The chemical problem at this site on an archaeal glyoxalase was to satisfy two kinds of surface at once. Methionines and aromatic rings offered nonpolar area to bury, but they lay among glutamates, arginines and lysines, which are costly to strip of water without a suitable partner. All structures and binding effects described here were computed, and none were measured.

The target sequence: MKHPVYHSCVLLVEDVEKSKHFYNVVLGQKIVMDFGENLGFEGGLAIWNKDYALNLIFHENAKKLNVGTNNLEIYFETEDLDDLYERLVKENVTVIHPITEPPWGQRGFRIRDPDGHIVEFGEPMETTVRRLNMQGLSLEEIAKKSMMPMEFIKMALNKQ

The starting binder, a nanobody: QVQLQESGGGLVQAGGSLRLSCAASGSIRSIIIIGWYRQAPGKEREFVAGITRDGGVMYADSVKGRFTISRDNDTVYLQMNSLKPEDTAVYYCAAFMWFPPHNGGYKFYWGQGTQVTVSS

Here is the predicted structure of the unmutated complex.
Amino acid sequence: MKHPVYHSCVLLVEDVEKSKHFYNVVLGQKIVMDFGENLGFEGGLAIWNKDYALNLIFHENAKKLNVGTNNLEIYFETEDLDDLYERLVKENVTVIHPITEPPWGQRGFRIRDPDGHIVEFGEPMETTVRRLNMQGLSLEEIAKKSMMPMEFIKMALNKQ
Amino acid sequence: QVQLQESGGGLVQAGGSLRLSCAASGSIRSIIIIGWYRQAPGKEREFVAGITRDGGVMYADSVKGRFTISRDNDTVYLQMNSLKPEDTAVYYCAAFMWFPPHNGGYKFYWGQGTQVTVSS
């Protein structure tokens, strides 16, 4: 039996132009399809006008539907975590939490998009490994904390 | 979700050269390492060379100076020079995909392997 293959996640949004500006202009995501009420970004994220989508899917039942709750999050990586955070704060984006470091060492933060969807930004694990090494952790301590394979750690540190 | 296709194996005389290729497709944005492992008959699979998405490289001591790993977009190459009979093995492309623990953690993906035979 062949299983389904994941391709994309579609966000239902109130204002397509506002969300397009946020993902394309503010977050730099490349548009690969634009059908007006529905557009897709490189990598598989898409947005779709909420009213259009709900009417298409549910017909006469669309008016009975409420927007959901905090049920999902979207994950991006950036090498410029601090700069992105500062820029988003200046644009008055709703911040869920500031830059923090969870137990595996990867720094990150969370915000809300224009419709309240949770968006997470994290640094690449190469950056995390290099920072842990600069803090004095041994390769084995880095492996235990970050849960990265030793081969990755050695390559990220590149000590040929 | 990730598919790895190897090519470039074959039979070569000692001292010769081969170039292996590994094309990655599918959900490749979260792959943080692509590399090569090899397995000779009766032996355990061993690391040969790897490259990170930002260009960091590592080689096994047994191949340093003879093998070069490189990357062009979604394809990783292993240039193998000065081949020895001891390099005879099935060479496997491998990819390490990683997400934060709350997003699924990690997974290794393996190619089907390509045979390299070095005759004396």

Residues are numbered sequentially along each chain, without an antibody numbering scheme. In the starting model, the binder's CDR1 and CDR2 lay against a helix bearing target F152 and M155, while CDR3 reached toward target Y75, W104 and M148. Each variant was made from, and compared with, the best design up to that point, called the template.

With P101G in place, the binder plausibly bound the target worse. This CDR3 proline had rested against target W104 and M147, and the glycine variant could not be placed reliably on the target. Glycine removes both the nonpolar ring and its restraint on the backbone, so either lost surface or a looser loop could have been responsible.

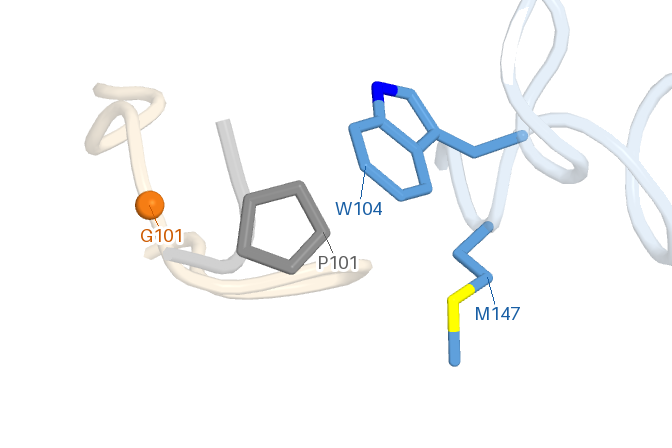
P101G near target W104 and M147, with the old side chain gray, the new one orange and target residues blue. Only one of the repeated predictions is pictured each time, with dashes for its possible hydrogen bonds; the description keeps to bonds found in a majority of the models.

Bearing R53N in CDR2, the binder was predicted to bind less strongly. The arginine had formed salt bridges with target E77 and E126, and without it the model found no convincing arrangement of the complex. Asparagine is neutral and much shorter, so it probably could neither reach both carboxylates nor offset their charge.

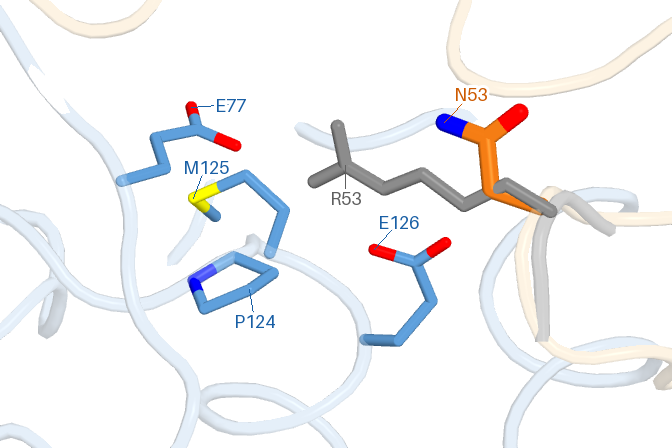
R53N beside target E77, P124, M125 and E126.

Modeling suggested that, upon W98F, the binder lost affinity. The CDR3 tryptophan had spread across target W104, Q106, M125 and M148, whereas the phenylalanine variant had no dependable binding geometry. Keeping an aromatic ring was apparently not enough, although no contacts were available to show why. The starting design remained the template.

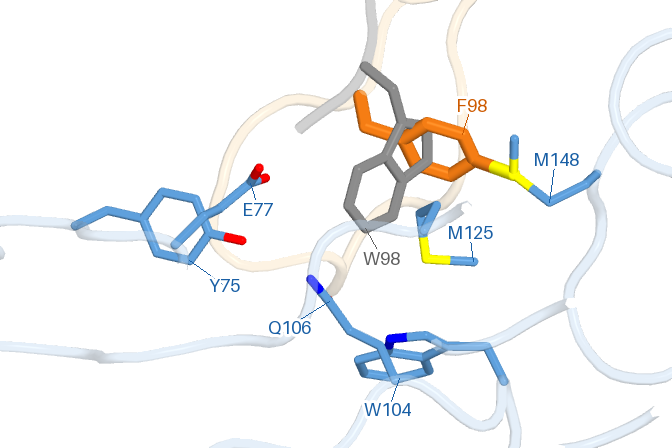
W98F among target W104, Q106, M125 and M148.

For the M58A variant, we expected stronger binding than the template's. The CDR2 methionine had leaned on target K154 and M155, and alanine still reached M155. No added contact explained the gain, but a long, flexible side chain may have crowded the helix where a methyl group sufficed. M58A was carried forward.

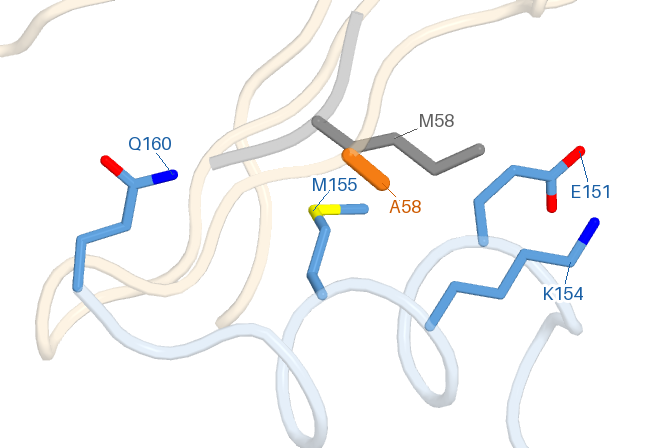
M58A facing target E151, K154, M155 and Q160.

The thing to know about I33Y is that it strengthened the predicted interaction. In CDR1, tyrosine kept the isoleucine's contacts with target F152 and M155, and also lay against E151 and hydrogen-bonded to it. Binder framework residue Y37 gained a hydrogen bond to the same glutamate, while binder H102 lost its bond to target R110. A broad ring with a polar tip seemed well suited to this partly oily, partly charged helix face, and I33Y joined M58A in the template.

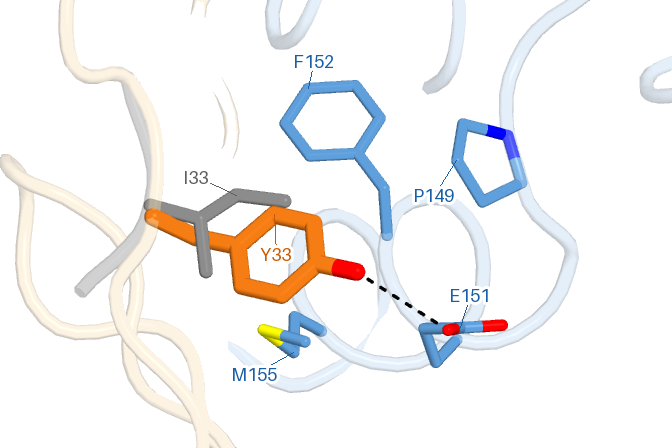
I33Y against target P149, E151, F152 and M155.

For the G50M/P101I variant, computed affinity fell relative to the template. In CDR2, glycine had only grazed target M155, while methionine pressed against E151, F152 and M155. Position 101, by now only loosely near target E73 and E120, picked up Y75. However, binder Y33 shifted toward target P149, giving up its packing against E151 and M155, and framework F47 also lost M155. The methionine may have competed for occupied space, though the two replacements were not separated.

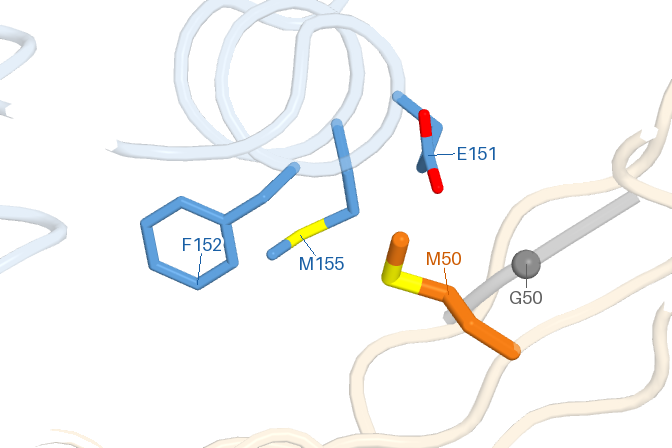
G50M beside target E151, F152 and M155.

With W98L/N103P in CDR3, the binder plausibly bound about as well as before. Leucine kept target M125 but let go of Q106 and M148, and proline only skimmed W104, where asparagine had made firmer contact. Elsewhere, binder G55 gained a backbone hydrogen bond with target Q160, perhaps in compensation. Tryptophan was therefore not indispensable in this setting, but the contacts did not explain why this pair was tolerated when phenylalanine in the starting design was not. Neither replacement was kept.

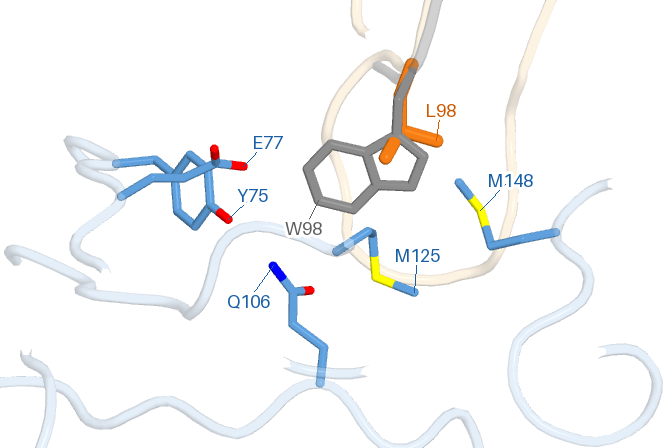
W98L near target Q106, M125 and M148.

Bearing G56L/A58G in CDR2, the binder was expected to bind less strongly. Leucine settled on target M155, which the glycine had only brushed. Alanine 58 had sat against both K154 and M155 in this template, and its removal left only glancing contacts. Binder Y33 lost its hydrogen bond to E151 and its contact with F152, and binder F47 came off M155. Moving bulk along the loop seemed to unseat its neighbors, but this variant could not apportion the blame.

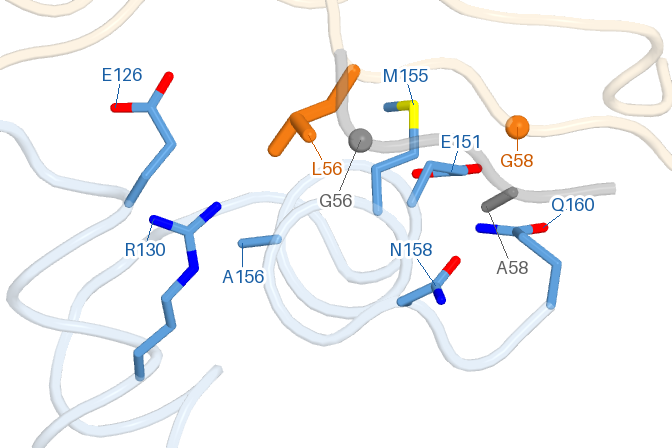
G56L/A58G near target E151, M155, A156, N158 and Q160.

Modeling suggested that, upon Y33F/N103P, the binder roughly retained its affinity. Phenylalanine could not hydrogen-bond to target E151, but it still covered E151, F152 and M155 and added P149. Proline 103 kept target W104 and also reached M147. The ring at position 33 may thus have mattered more than the hydroxyl, unless the proline masked a loss. The template did not change.

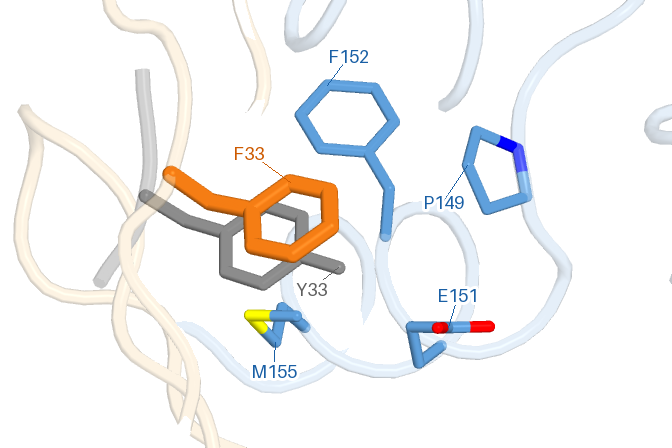
Y33F against target P149, E151, F152 and M155.

For the H102Y variant, we expected binding on par with the template's. This CDR3 histidine had hydrogen-bonded to target R110 and E120 at the start, but it had no persistent partner in the current template, and tyrosine found none either. Exchanging rings that did not engage the target presumably changed little, and histidine stayed.

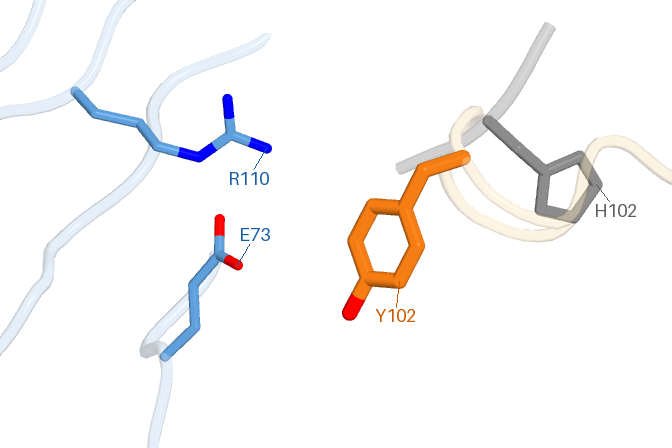
H102Y near target E73 and R110, with the old binder laid onto the new pose.

The point about G50D is that it greatly weakened the predicted interaction. The glycine had been in faint contact with target M155, and the aspartate variant yielded no trustworthy complex. A carboxylate here would probably be buried against nonpolar side chains and close to the like charge of target E151. Together with the methionine variant, this suggested that position 50 had little room to spare.

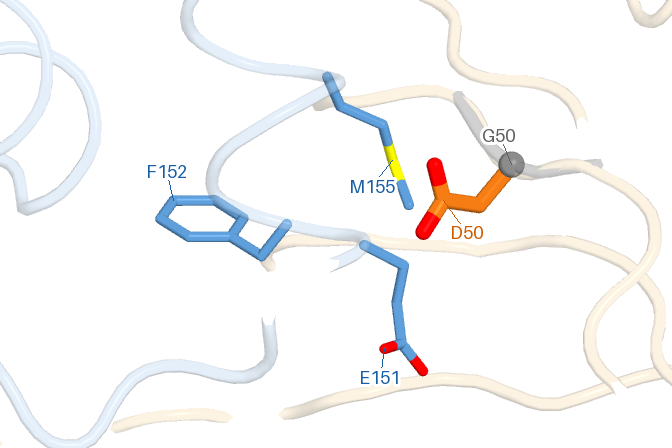
G50D near target E151, F152 and M155, with the variant laid onto the earlier design's pose.

For the T52L/P101S variant, modeled affinity fell sharply. In CDR2, leucine kept the threonine's contacts with target F152 and M155 and added A156, while serine 101 found no lasting partner. Binder F96 gained F152, but three other links disappeared: binder Y33's hydrogen bond to target E151, binder D54's contact with target K159, and the backbone hydrogen bond between binder V57 and target N158. The larger leucine may have pried CDR2 away from the target's C-terminal tail, although the serine could also have contributed.

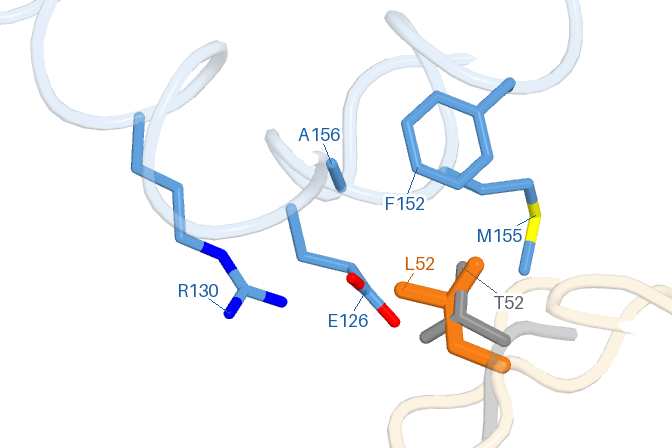
T52L beside target F152, M155 and A156.

With G55N/P101R in place, the binder plausibly bound the target better. In CDR2, position 55 went from a marginal approach to a backbone-to-backbone hydrogen bond with target Q160. In CDR3, arginine formed a salt bridge with target E120, which proline had scarcely reached. A long, positive side chain could answer that acid as glycine, isoleucine and serine could not. Since the replacements came together, neither could be credited alone, and both entered the template.

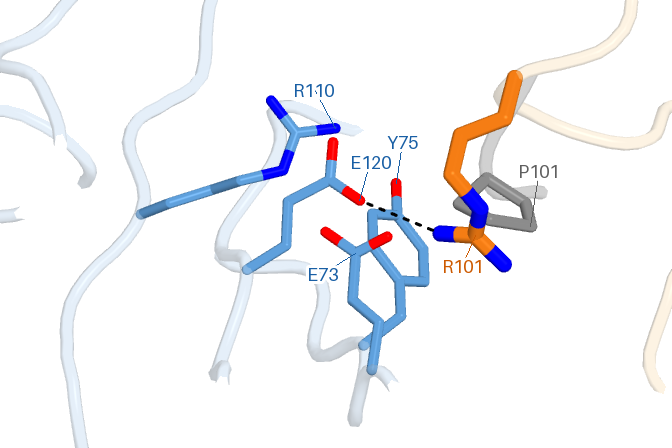
P101R among target E73, Y75, R110 and E120.

Bearing I32V/Y33R in CDR1, the binder was predicted to bind far less strongly. Isoleucine had touched target F152 and tyrosine had covered E151, F152 and M155, but the variant had no credible placement. Arginine might in principle have paired with E151, yet it would also bring charge onto a nonpolar patch that had accommodated isoleucine, tyrosine and phenylalanine. Shortening residue 32 may have added to the loss.

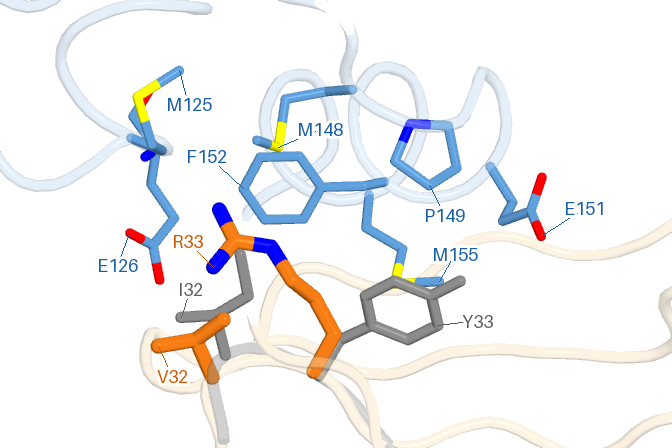
I32V/Y33R near target E151, F152 and M155, with the variant laid onto the earlier design's pose.

Modeling suggested that, upon P100R, affinity stayed about level. This CDR3 arginine kept the proline's contact with target Y75 and formed a salt bridge with E120, but binder R101 lost its own bridge to that glutamate. The new charge also sat close to target R110. One ion pair had apparently just been traded for another, and the template kept its proline.

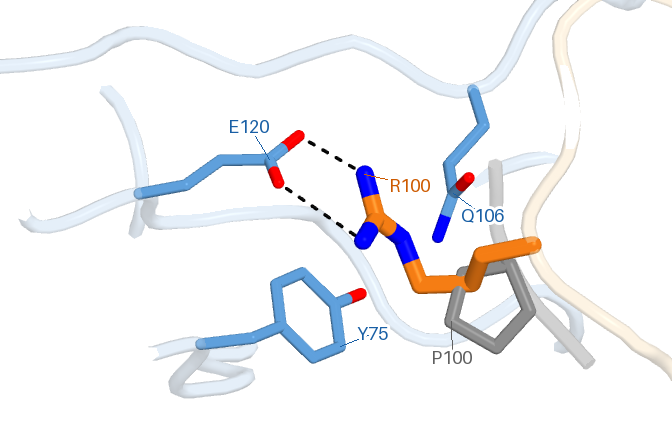
P100R near target Y75, Q106 and E120.

For the G56L variant, we expected much weaker binding than the template's. Glycine had lain lightly along target M155 and the tail from N158 to Q160, whereas leucine pushed against M155 and A156. Binder N55 lost its backbone bond to Q160, D54 lost target K159 and F47 lost M155, while binder R101 came near the like charge of target R110. This time the leucine was isolated, suggesting that CDR2 needed glycine's small size or backbone freedom to lie along the tail.

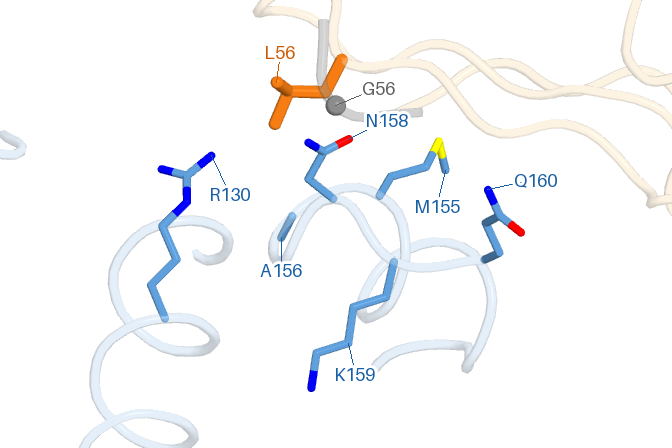
G56L beside target M155, A156, N158, K159 and Q160.

The best design overall was therefore I33Y/G55N/M58A/P101R. It was predicted to bind far better than the starting nanobody, although its modeled interface carried only moderate confidence.

Its sequence: QVQLQESGGGLVQAGGSLRLSCAASGSIRSIIYIGWYRQAPGKEREFVAGITRDNGVAYADSVKGRFTISRDNDTVYLQMNSLKPEDTAVYYCAAFMWFPRHNGGYKFYWGQGTQVTVSS

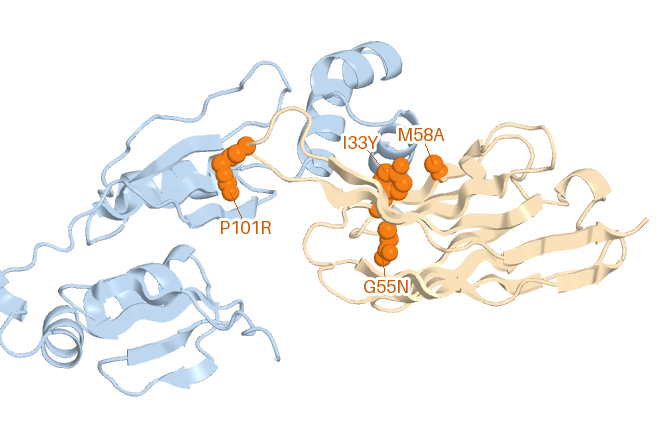
The whole final complex, with the target pale blue, the binder pale orange and the side chains that differ from the start as orange spheres.

Taken together, the predictions favored covering the target's E151/F152/M155 helix face with an aromatic ring at binder position 33, flanked by I32, F47 and T52, with binder Y37 offering E151 a hydrogen bond. Around that ring they favored small side chains: glycine at 50 and 56 and alanine at 58. In the models, this compact CDR2 made backbone hydrogen bonds from binder N55 and V57 to target Q160 and N158.

The target's acids were best met by long, positive side chains, with binder R53 serving E77 and E126 and binder R101 serving E120, though the evidence for R101 was shared with N55. Binder F96, W98 and P100 covered target M148, P149, M125 and Y75, with leucine tolerated at 98 in a paired replacement.

The predictions argued against charge at binder 33 or 50, against added bulk at 56 and probably at 50 and 52, and against giving up R53. A second arginine competing for target E120 brought nothing, and new contacts tended not to pay when they displaced those already holding the helix and tail.